User: The target is the stress responsive A/B barrel domain from Alcaligenaceae: MIIHMVLFKFEEPVTADFEETVEYHCEQIRQHCEGVILFDLKKNFSDRAGGFVYALSSIFKDVESLEKYQPHPVHEELKKYLNNFPGQRVVYDGELGADSLVTPL

The starting nanobody, numbered sequentially along its chain, is: QVQLVEYGGGSVQAGGYLRLSCVASGSTFRISTMGWYRQAPGKERELVASIMDSGRKYYADSVKGRFTISRDNAKNTVYLQMNSLKPEDTAVYYCAALKKKDTGSIYWGQGTQVTVSS

In silico complex, binder last:
Amino acid sequence: MIIHMVLFKFEEPVTADFEETVEYHCEQIRQHCEGVILFDLKKNFSDRAGGFVYALSSIFKDVESLEKYQPHPVHEELKKYLNNFPGQRVVYDGELGADSLVTPL
Amino acid sequence: QVQLVEYGGGSVQAGGYLRLSCVASGSTFRISTMGWYRQAPGKERELVASIMDSGRKYYADSVKGRFTISRDNAKNTVYLQMNSLKPEDTAVYYCAALKKKDTGSIYWGQGTQVTVSS
């Protein structure tokens, strides 16, 4: 499994409709992209956030699923929307072994 | 295969209205999102509005408050009500559909011309 995370630091506060719009795009990705196990973009509530106020958290079945996601039209639309909010992005891509799973919910 | 057929394009004066419809046929059982893209001459195709089978909607900022998307799931039909049309809305409008859990193929209609004159 592949973990893909993005931390977002914005130059300006987001608009009032940001969370609703992002949730629509996340729903599109969950519904249309193959091999997506988790996909979410939520507020970072850590008191150690360093100004990174939102985080994308995702898990893909394998590298192939992540690679299909990258050019997928619903991902391209999420990127177009997020490009209206300039700032810094930090990306983490990592492997998650089956041993890392404690118990399915 | 999914086939998409658009209806309702045409020419109208600024401030006017048009209603587009798009009927999906063929292997439609996995379609979950339908929507409208548009492409003006010399510009990239852009998403205008989309609607999920749940009824959840998206609008581009340029059309919010003027355009309304709706869907009849029983008829596999999506509608775009376009009010307060402006010359910058002039484009070819394409119906689009996406299937659940797909490799990224968008099903496209042939497109319908919308022309808004001053």
């Amino acid at each position: 499994m592949i973990i893909h995370m993005v931390l977002f630091k914005f130059e300006e506060p987001v608009t009032a409709d940001f969370e609703e719009t992002v949730e629509y795009h996340c729903e599109q990705i969950r519904q249309h992209c193959e091999g997506v196990i988790l996909f979410d973009l939520k507020k970072n509530f850590s008191d150690r956030a360093g100004g990174f106020v939102y985080a994308l958290s995702s898990i893909f079945k394998d590298v192939e699923s992540l690679e299909k996601y990258q050019p997928h039209p619903v991902h391209e639309e999420l990127k177009k929307y997020l490009n209206n909010f300039p700032g810094q992005r930090v990306v983490y891509d990592g492997e998650l072994g089956a041993d890392s799973l404690v118990t399915p919910l | 295969q999914v086939q998409l057929v658009e209806y309702g394009g045409g020419s109208v004066q600024a401030g006017g209205y048009l209603r587009l419809s798009c009927v999906a046929s063929g292997s439609t059982f996995r379609i979950s999102t339908m929507g409208w893209y548009r492409q003006a001459p010399g510009k990239e195709r852009e998403l205008v509005a989309s609607i999920m089978d749940s009824g959840r909607k998206y609008y581009a900022d340029s059309v919010k408050g003027r355009f309304t998307i709706s869907r009849d799931n029983a008829k596999n039909t999506v509608y775009l009500q376009m009010n307060s049309l402006k010359p910058e809305d002039t484009a070819v409008y394409y119906c689009a559909a996406l299937k659940k859990k797909d490799t990224g193929s968008i099903y496209w209609g042939q497109g319908t011309q919308v022309t808004v004159s001053s």

Reply: All structures and binding changes here are computed predictions, not measurements.

User: What does K100D do?

Reply: It ranks far lower than the starting design, which remains the baseline. The binder's Lys100, in CDR3, lies against the target's Gln31. With aspartate there, the complex has no reliable predicted arrangement, so the cause cannot be traced to a particular contact.

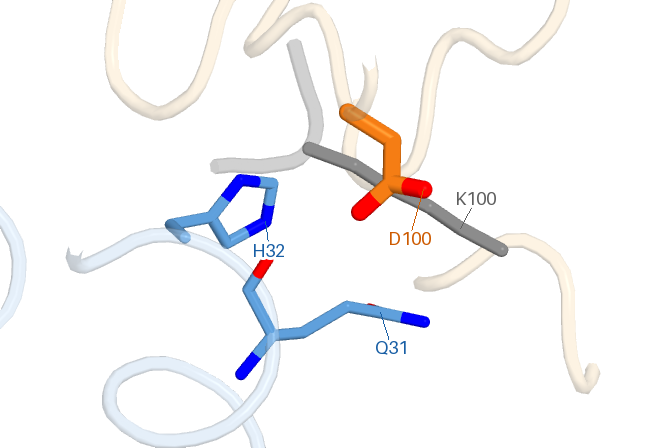
K100D overlaid on the starting pose near Gln31 and His32, with the old side chain gray, the new one orange and target residues blue. These views use one predicted model apiece and draw its polar contacts as dashes; the discussion ignores those that don't recur across predictions.

User: And T103N?

Reply: This edit is predicted to be beneficial and becomes the baseline. Thr103 in CDR3 only grazes the target's Glu34 and His72, whereas asparagine hydrogen-bonds to Glu34 and rests against both it and Lys68. The amide's longer reach probably outweighs the packing lost between the binder's Ser32 and Tyr58 and the target's Gln31 and Thr21, respectively.

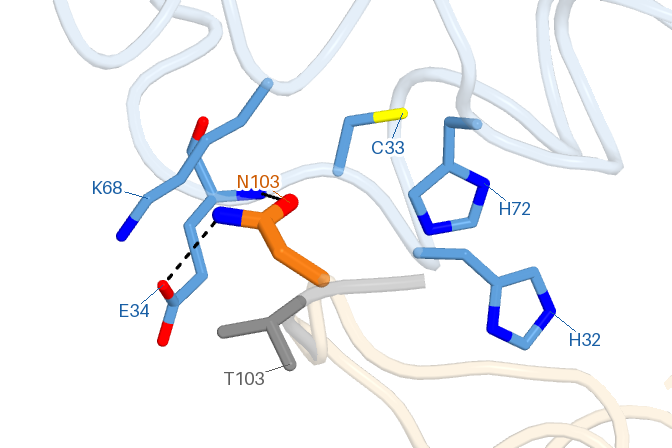
T103N near the target's Glu34, Lys68 and His72.

User: How does L98I fare?

Reply: It ranks lower, so Leu98 stays. Either side chain at this CDR3 position sits against the target's His32, and the candidate even adds packing elsewhere, on the target's Thr21 and Gln31. The contacts do not explain the drop.

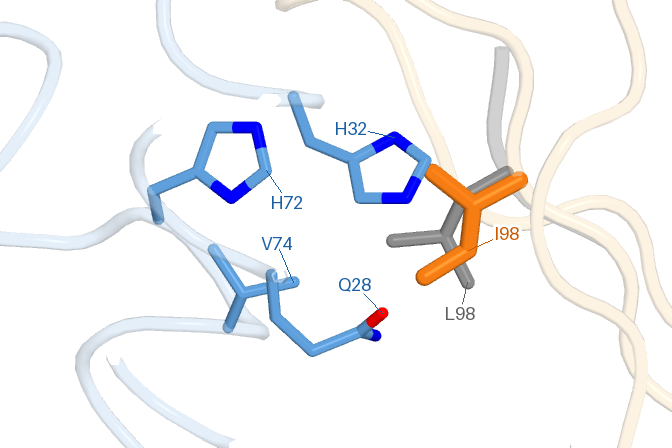
L98I among the target's Gln28, His32, His72 and Val74.

User: What about D102R?

Reply: The edit is predicted to be deleterious and is dropped. Both residues at this CDR3 position hydrogen-bond through their backbone to the target's His32 and His72. Since those bonds survive, the reversed charge or extra bulk may be responsible.

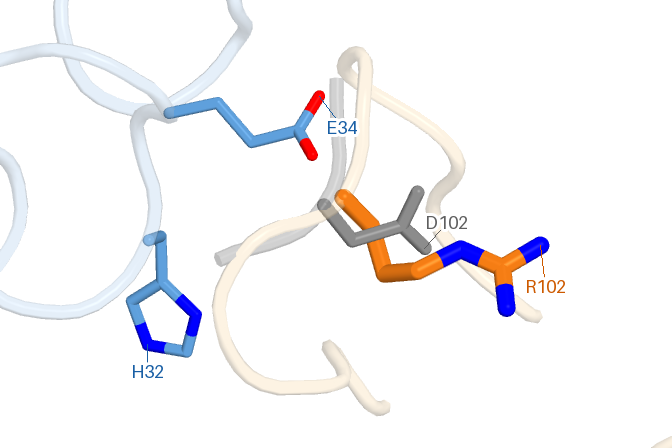
D102R beside the target's His32 and Glu34.

User: What happens with S32G?

Reply: The candidate ranks higher and takes over as the baseline. Glycine gives up the hydrogen bond from Ser32, in CDR1, to the target's His32. In exchange, the binder's Thr33 backbone bonds to His32, Asp53 bonds to the target's Gln31, and Arg56 meets its Glu23, although the binder's Lys99 loses its backbone bond to His32. Removing the side chain may let neighboring residues settle against the helix.

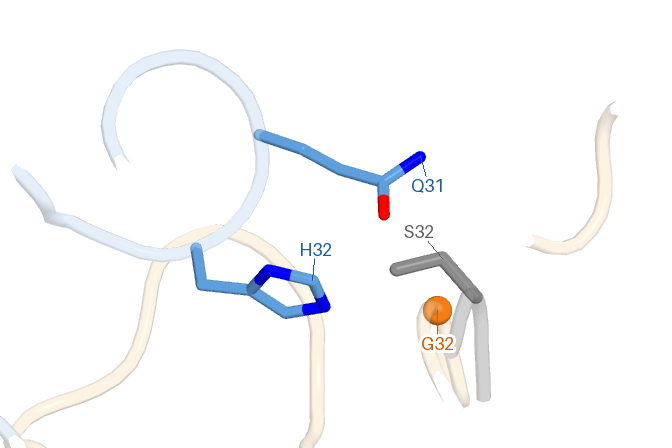
S32G next to the target's Gln31 and His32.

User: And L98I on this baseline?

Reply: Here it is predicted to be neutral, and it is not kept. Isoleucine again covers the target's His32 as leucine does. Its earlier penalty seems to depend on the surrounding sequence, but it brings no advantage in either setting.

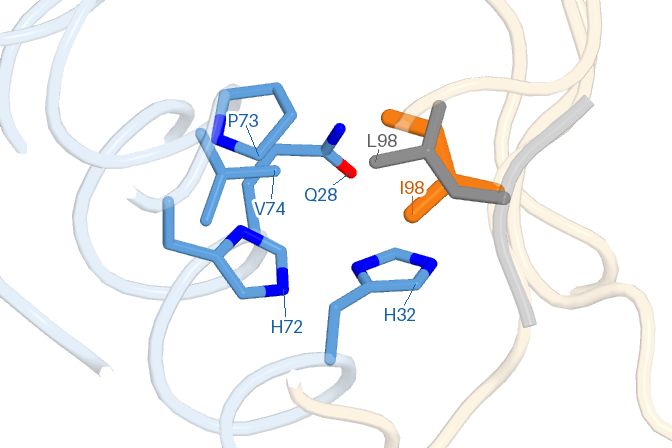
L98I near the target's His32, Pro73 and Val74.

User: What about K100D in this setting?

Reply: It ranks lower, and Lys100 stays. Aspartate scarcely reaches the target's Gln31, where lysine packs. The binder's Lys101 also shifts, losing its backbone bond to the target's His32 while picking up Cys33 and Glu34. Both results with this edit suggest that a short acid is a poor substitute for lysine's long chain.

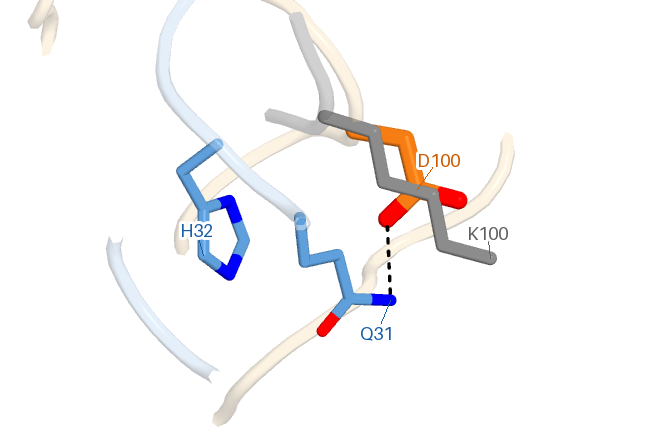
K100D beside the target's Gln31 and His32.

User: How does D102E compare?

Reply: It ranks about level, leaving the baseline unchanged. Glutamate preserves the negative charge and the backbone bonds to the target's His32 and His72. The binder's Tyr58 gains packing on the target's Thr21 and His25, with no net benefit. A slightly longer acid appears to be tolerated.

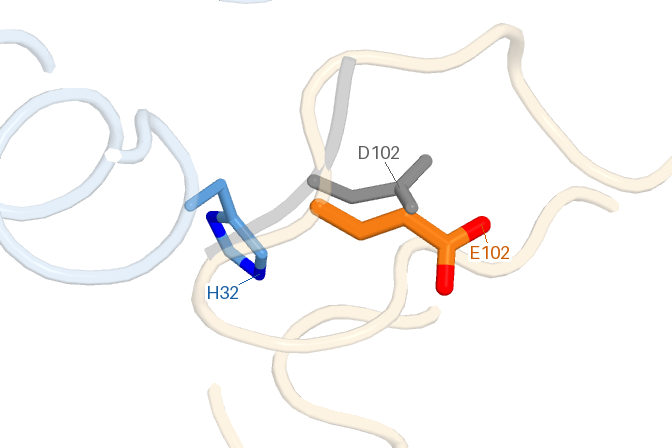
D102E next to the target's His32.

User: What does S50R do?

Reply: It is predicted to be strongly deleterious and is discarded. Ser50 in CDR2 hydrogen-bonds to the target's Tyr24, while the arginine candidate yields no dependable binding arrangement. A long, charged side chain probably cannot fit where serine does.

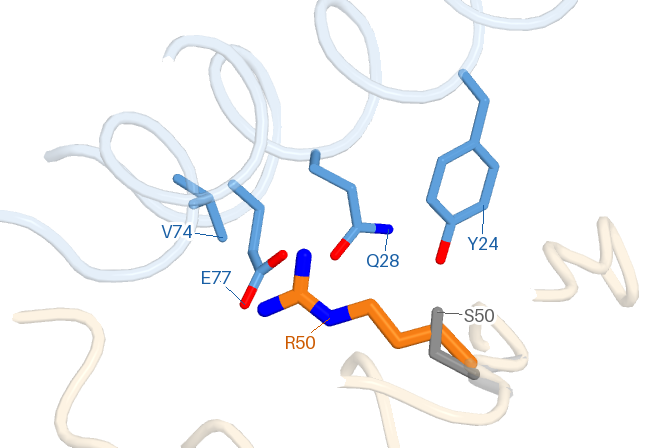
S50R overlaid on the baseline's pose, with the target's Tyr24, Gln28, Val74 and Glu77.

User: And S50A?

Reply: The predicted effect is neutral, so serine remains. Alanine loses the hydrogen bond and only brushes the target's Tyr24, and the binder's Arg56 leaves the target's Glu23. Together with the arginine result, this suggests that small size matters more here than the hydroxyl.

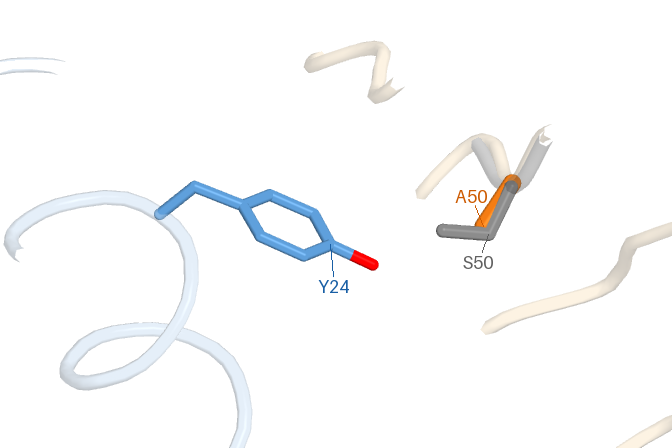
S50A beside the target's Tyr24.

User: What about K101P?

Reply: This candidate ranks far lower and is set aside, with no trustworthy model of its complex. Lys101 in CDR3 hydrogen-bonds to the backbone of the target's Arg30, packs on Gln31, and pairs backbone to backbone with Gln31 and His32. Proline lacks a backbone NH and restricts the loop's shape, so it likely disrupts that pairing as well as removing the lysine's reach.

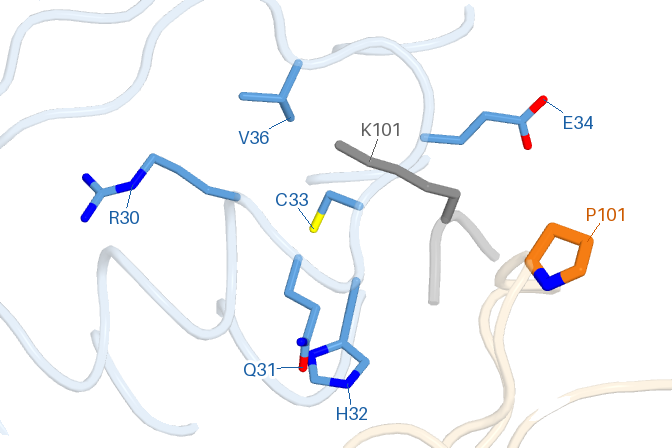
K101P overlaid on the baseline's pose, near the target's Arg30, Gln31, His32 and Glu34.

User: How does T33Q fare?

Reply: The prediction is strongly deleterious, so Thr33 is retained. This CDR1 threonine hydrogen-bonds to the target's Gln28 and His32 and packs on Gln28. Glutamine keeps the backbone bond to His32 but otherwise bonds to Tyr24 instead. The binder's Met52, Asp53 and Arg56 lose contacts with the target's Tyr24, Gln31 and Glu23, respectively, suggesting that the longer side chain disturbs CDR2 too.

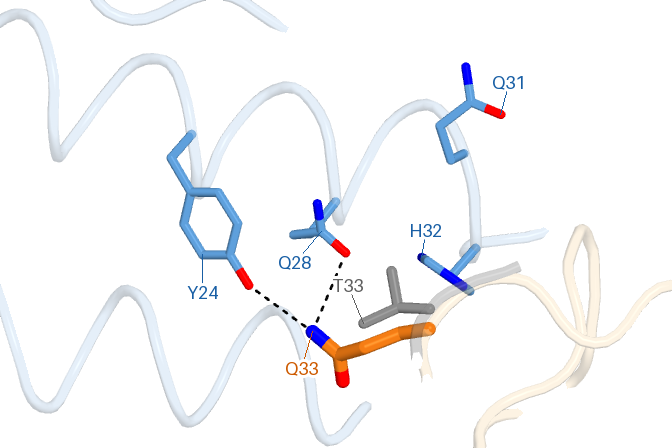
T33Q among the target's Tyr24, Gln28, Gln31 and His32.

User: What happens with F29S?

Reply: It ranks higher and is carried forward as the baseline. Neither residue at this CDR1 position makes lasting contact with the target. Around the target's His32, the binder's Thr33 trades its backbone bond for packing and Lys99 regains a backbone bond, while Arg56 loses the target's Glu23. The benefit is presumably indirect, perhaps through a change in CDR1's shape.

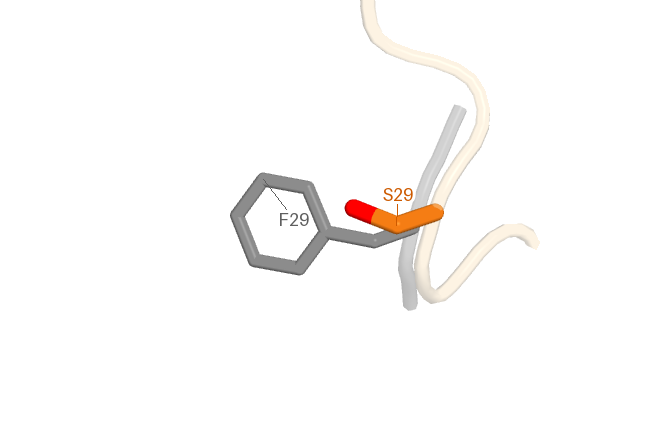
F29S, with no target residue close enough to be drawn.

User: And G32S?

Reply: Restoring serine is predicted to be deleterious, so glycine stays. Serine packs on the target's Gln31 and hydrogen-bonds to His32, both of which glycine only skims, but the binder's Asp53 loses its bond to Gln31. In both directions of this swap, that bond accompanies glycine and the higher rank, so leaving room for it may matter more than serine's own contacts.

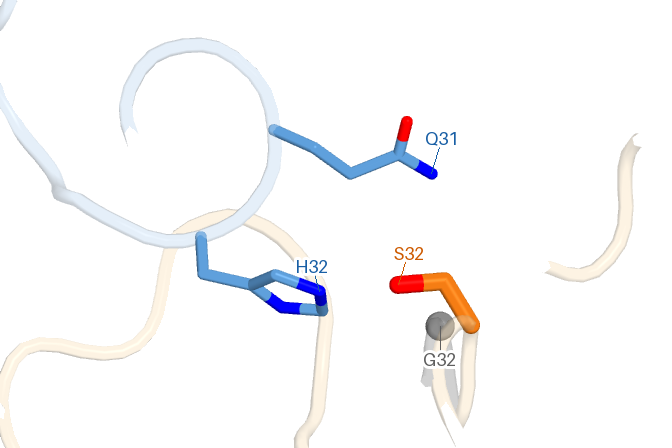
G32S beside the target's Gln31 and His32.

User: What does D102Y do?

Reply: The candidate ranks lower and is not adopted. Tyrosine keeps the backbone pairing with the target's His32 but loses the bond to His72. The binder's Tyr37 and Lys99 also lose hydrogen bonds to the target's Glu77 and His32, respectively. With arginine also unfavorable and glutamate neutral, this position seems to prefer a modestly sized acid.

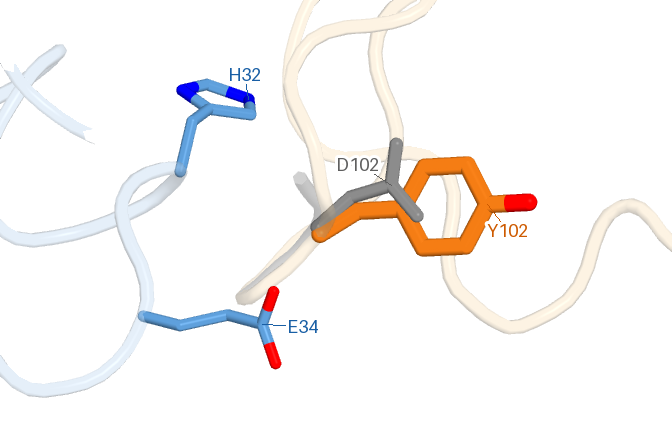
D102Y near the target's His32 and Glu34.

User: What about D53N?

Reply: It is predicted to be deleterious, and Asp53 stays. Both side chains at this CDR2 position hydrogen-bond to the target's Gln31, so the contacts alone do not explain the result. A charged carboxylate may accept that bond more strongly than a neutral amide.

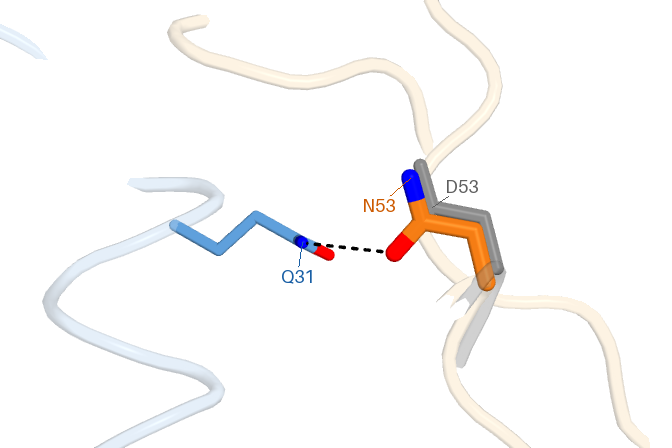
D53N next to the target's Gln31.

User: Which design comes out best overall?

Reply: The one carrying F29S+S32G+T103N ranks far higher than the start, with moderate confidence in its predicted interface. Its sequence is: QVQLVEYGGGSVQAGGYLRLSCVASGSTSRIGTMGWYRQAPGKERELVASIMDSGRKYYADSVKGRFTISRDNAKNTVYLQMNSLKPEDTAVYYCAALKKKDNGSIYWGQGTQVTVSS

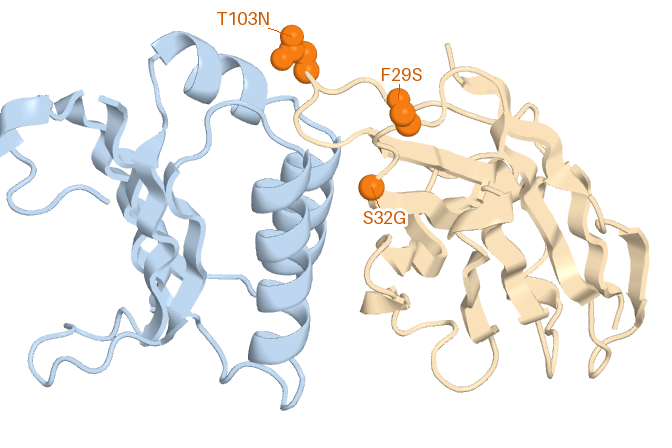
The final complex, with the target pale blue, the binder pale orange and side chains that differ from the start as orange spheres.

User: What does this target want from a binder?

Reply: The predictions favor a close fit along the target's helix from Tyr24 to His32. In CDR3, the binder's Lys101 and Asp102 pair with the backbone at the end of that helix, while Leu98 and Lys100 pack on the target's His32 and Gln31. The preferred choices are leucine at binder position 98, lysine at 100 and 101, and an acid at 102. Asparagine is favored at 103, though in the final model it keeps only its packing on the target's Lys68.

In the binder's CDR1 and CDR2, the predictions favor serine over phenylalanine at 29, glycine at 32, a compact threonine at 33, a small residue at 50 and aspartate at 53. The binder's Met52, Arg56 and Tyr58 cover the target's Tyr24, with Arg56 forming a salt bridge to Glu27. Its Tyr37 and Leu47 meet the target's Glu77, Ile106 meets Pro73, and Lys64 pairs with Asp17. These supporting positions are not varied, so their preferences remain unknown.

The predictions argue most strongly against long side chains at binder positions 33 and 50, proline at 101 and aspartate at 100. Arginine or tyrosine at 102 and asparagine at 53 are also disfavored.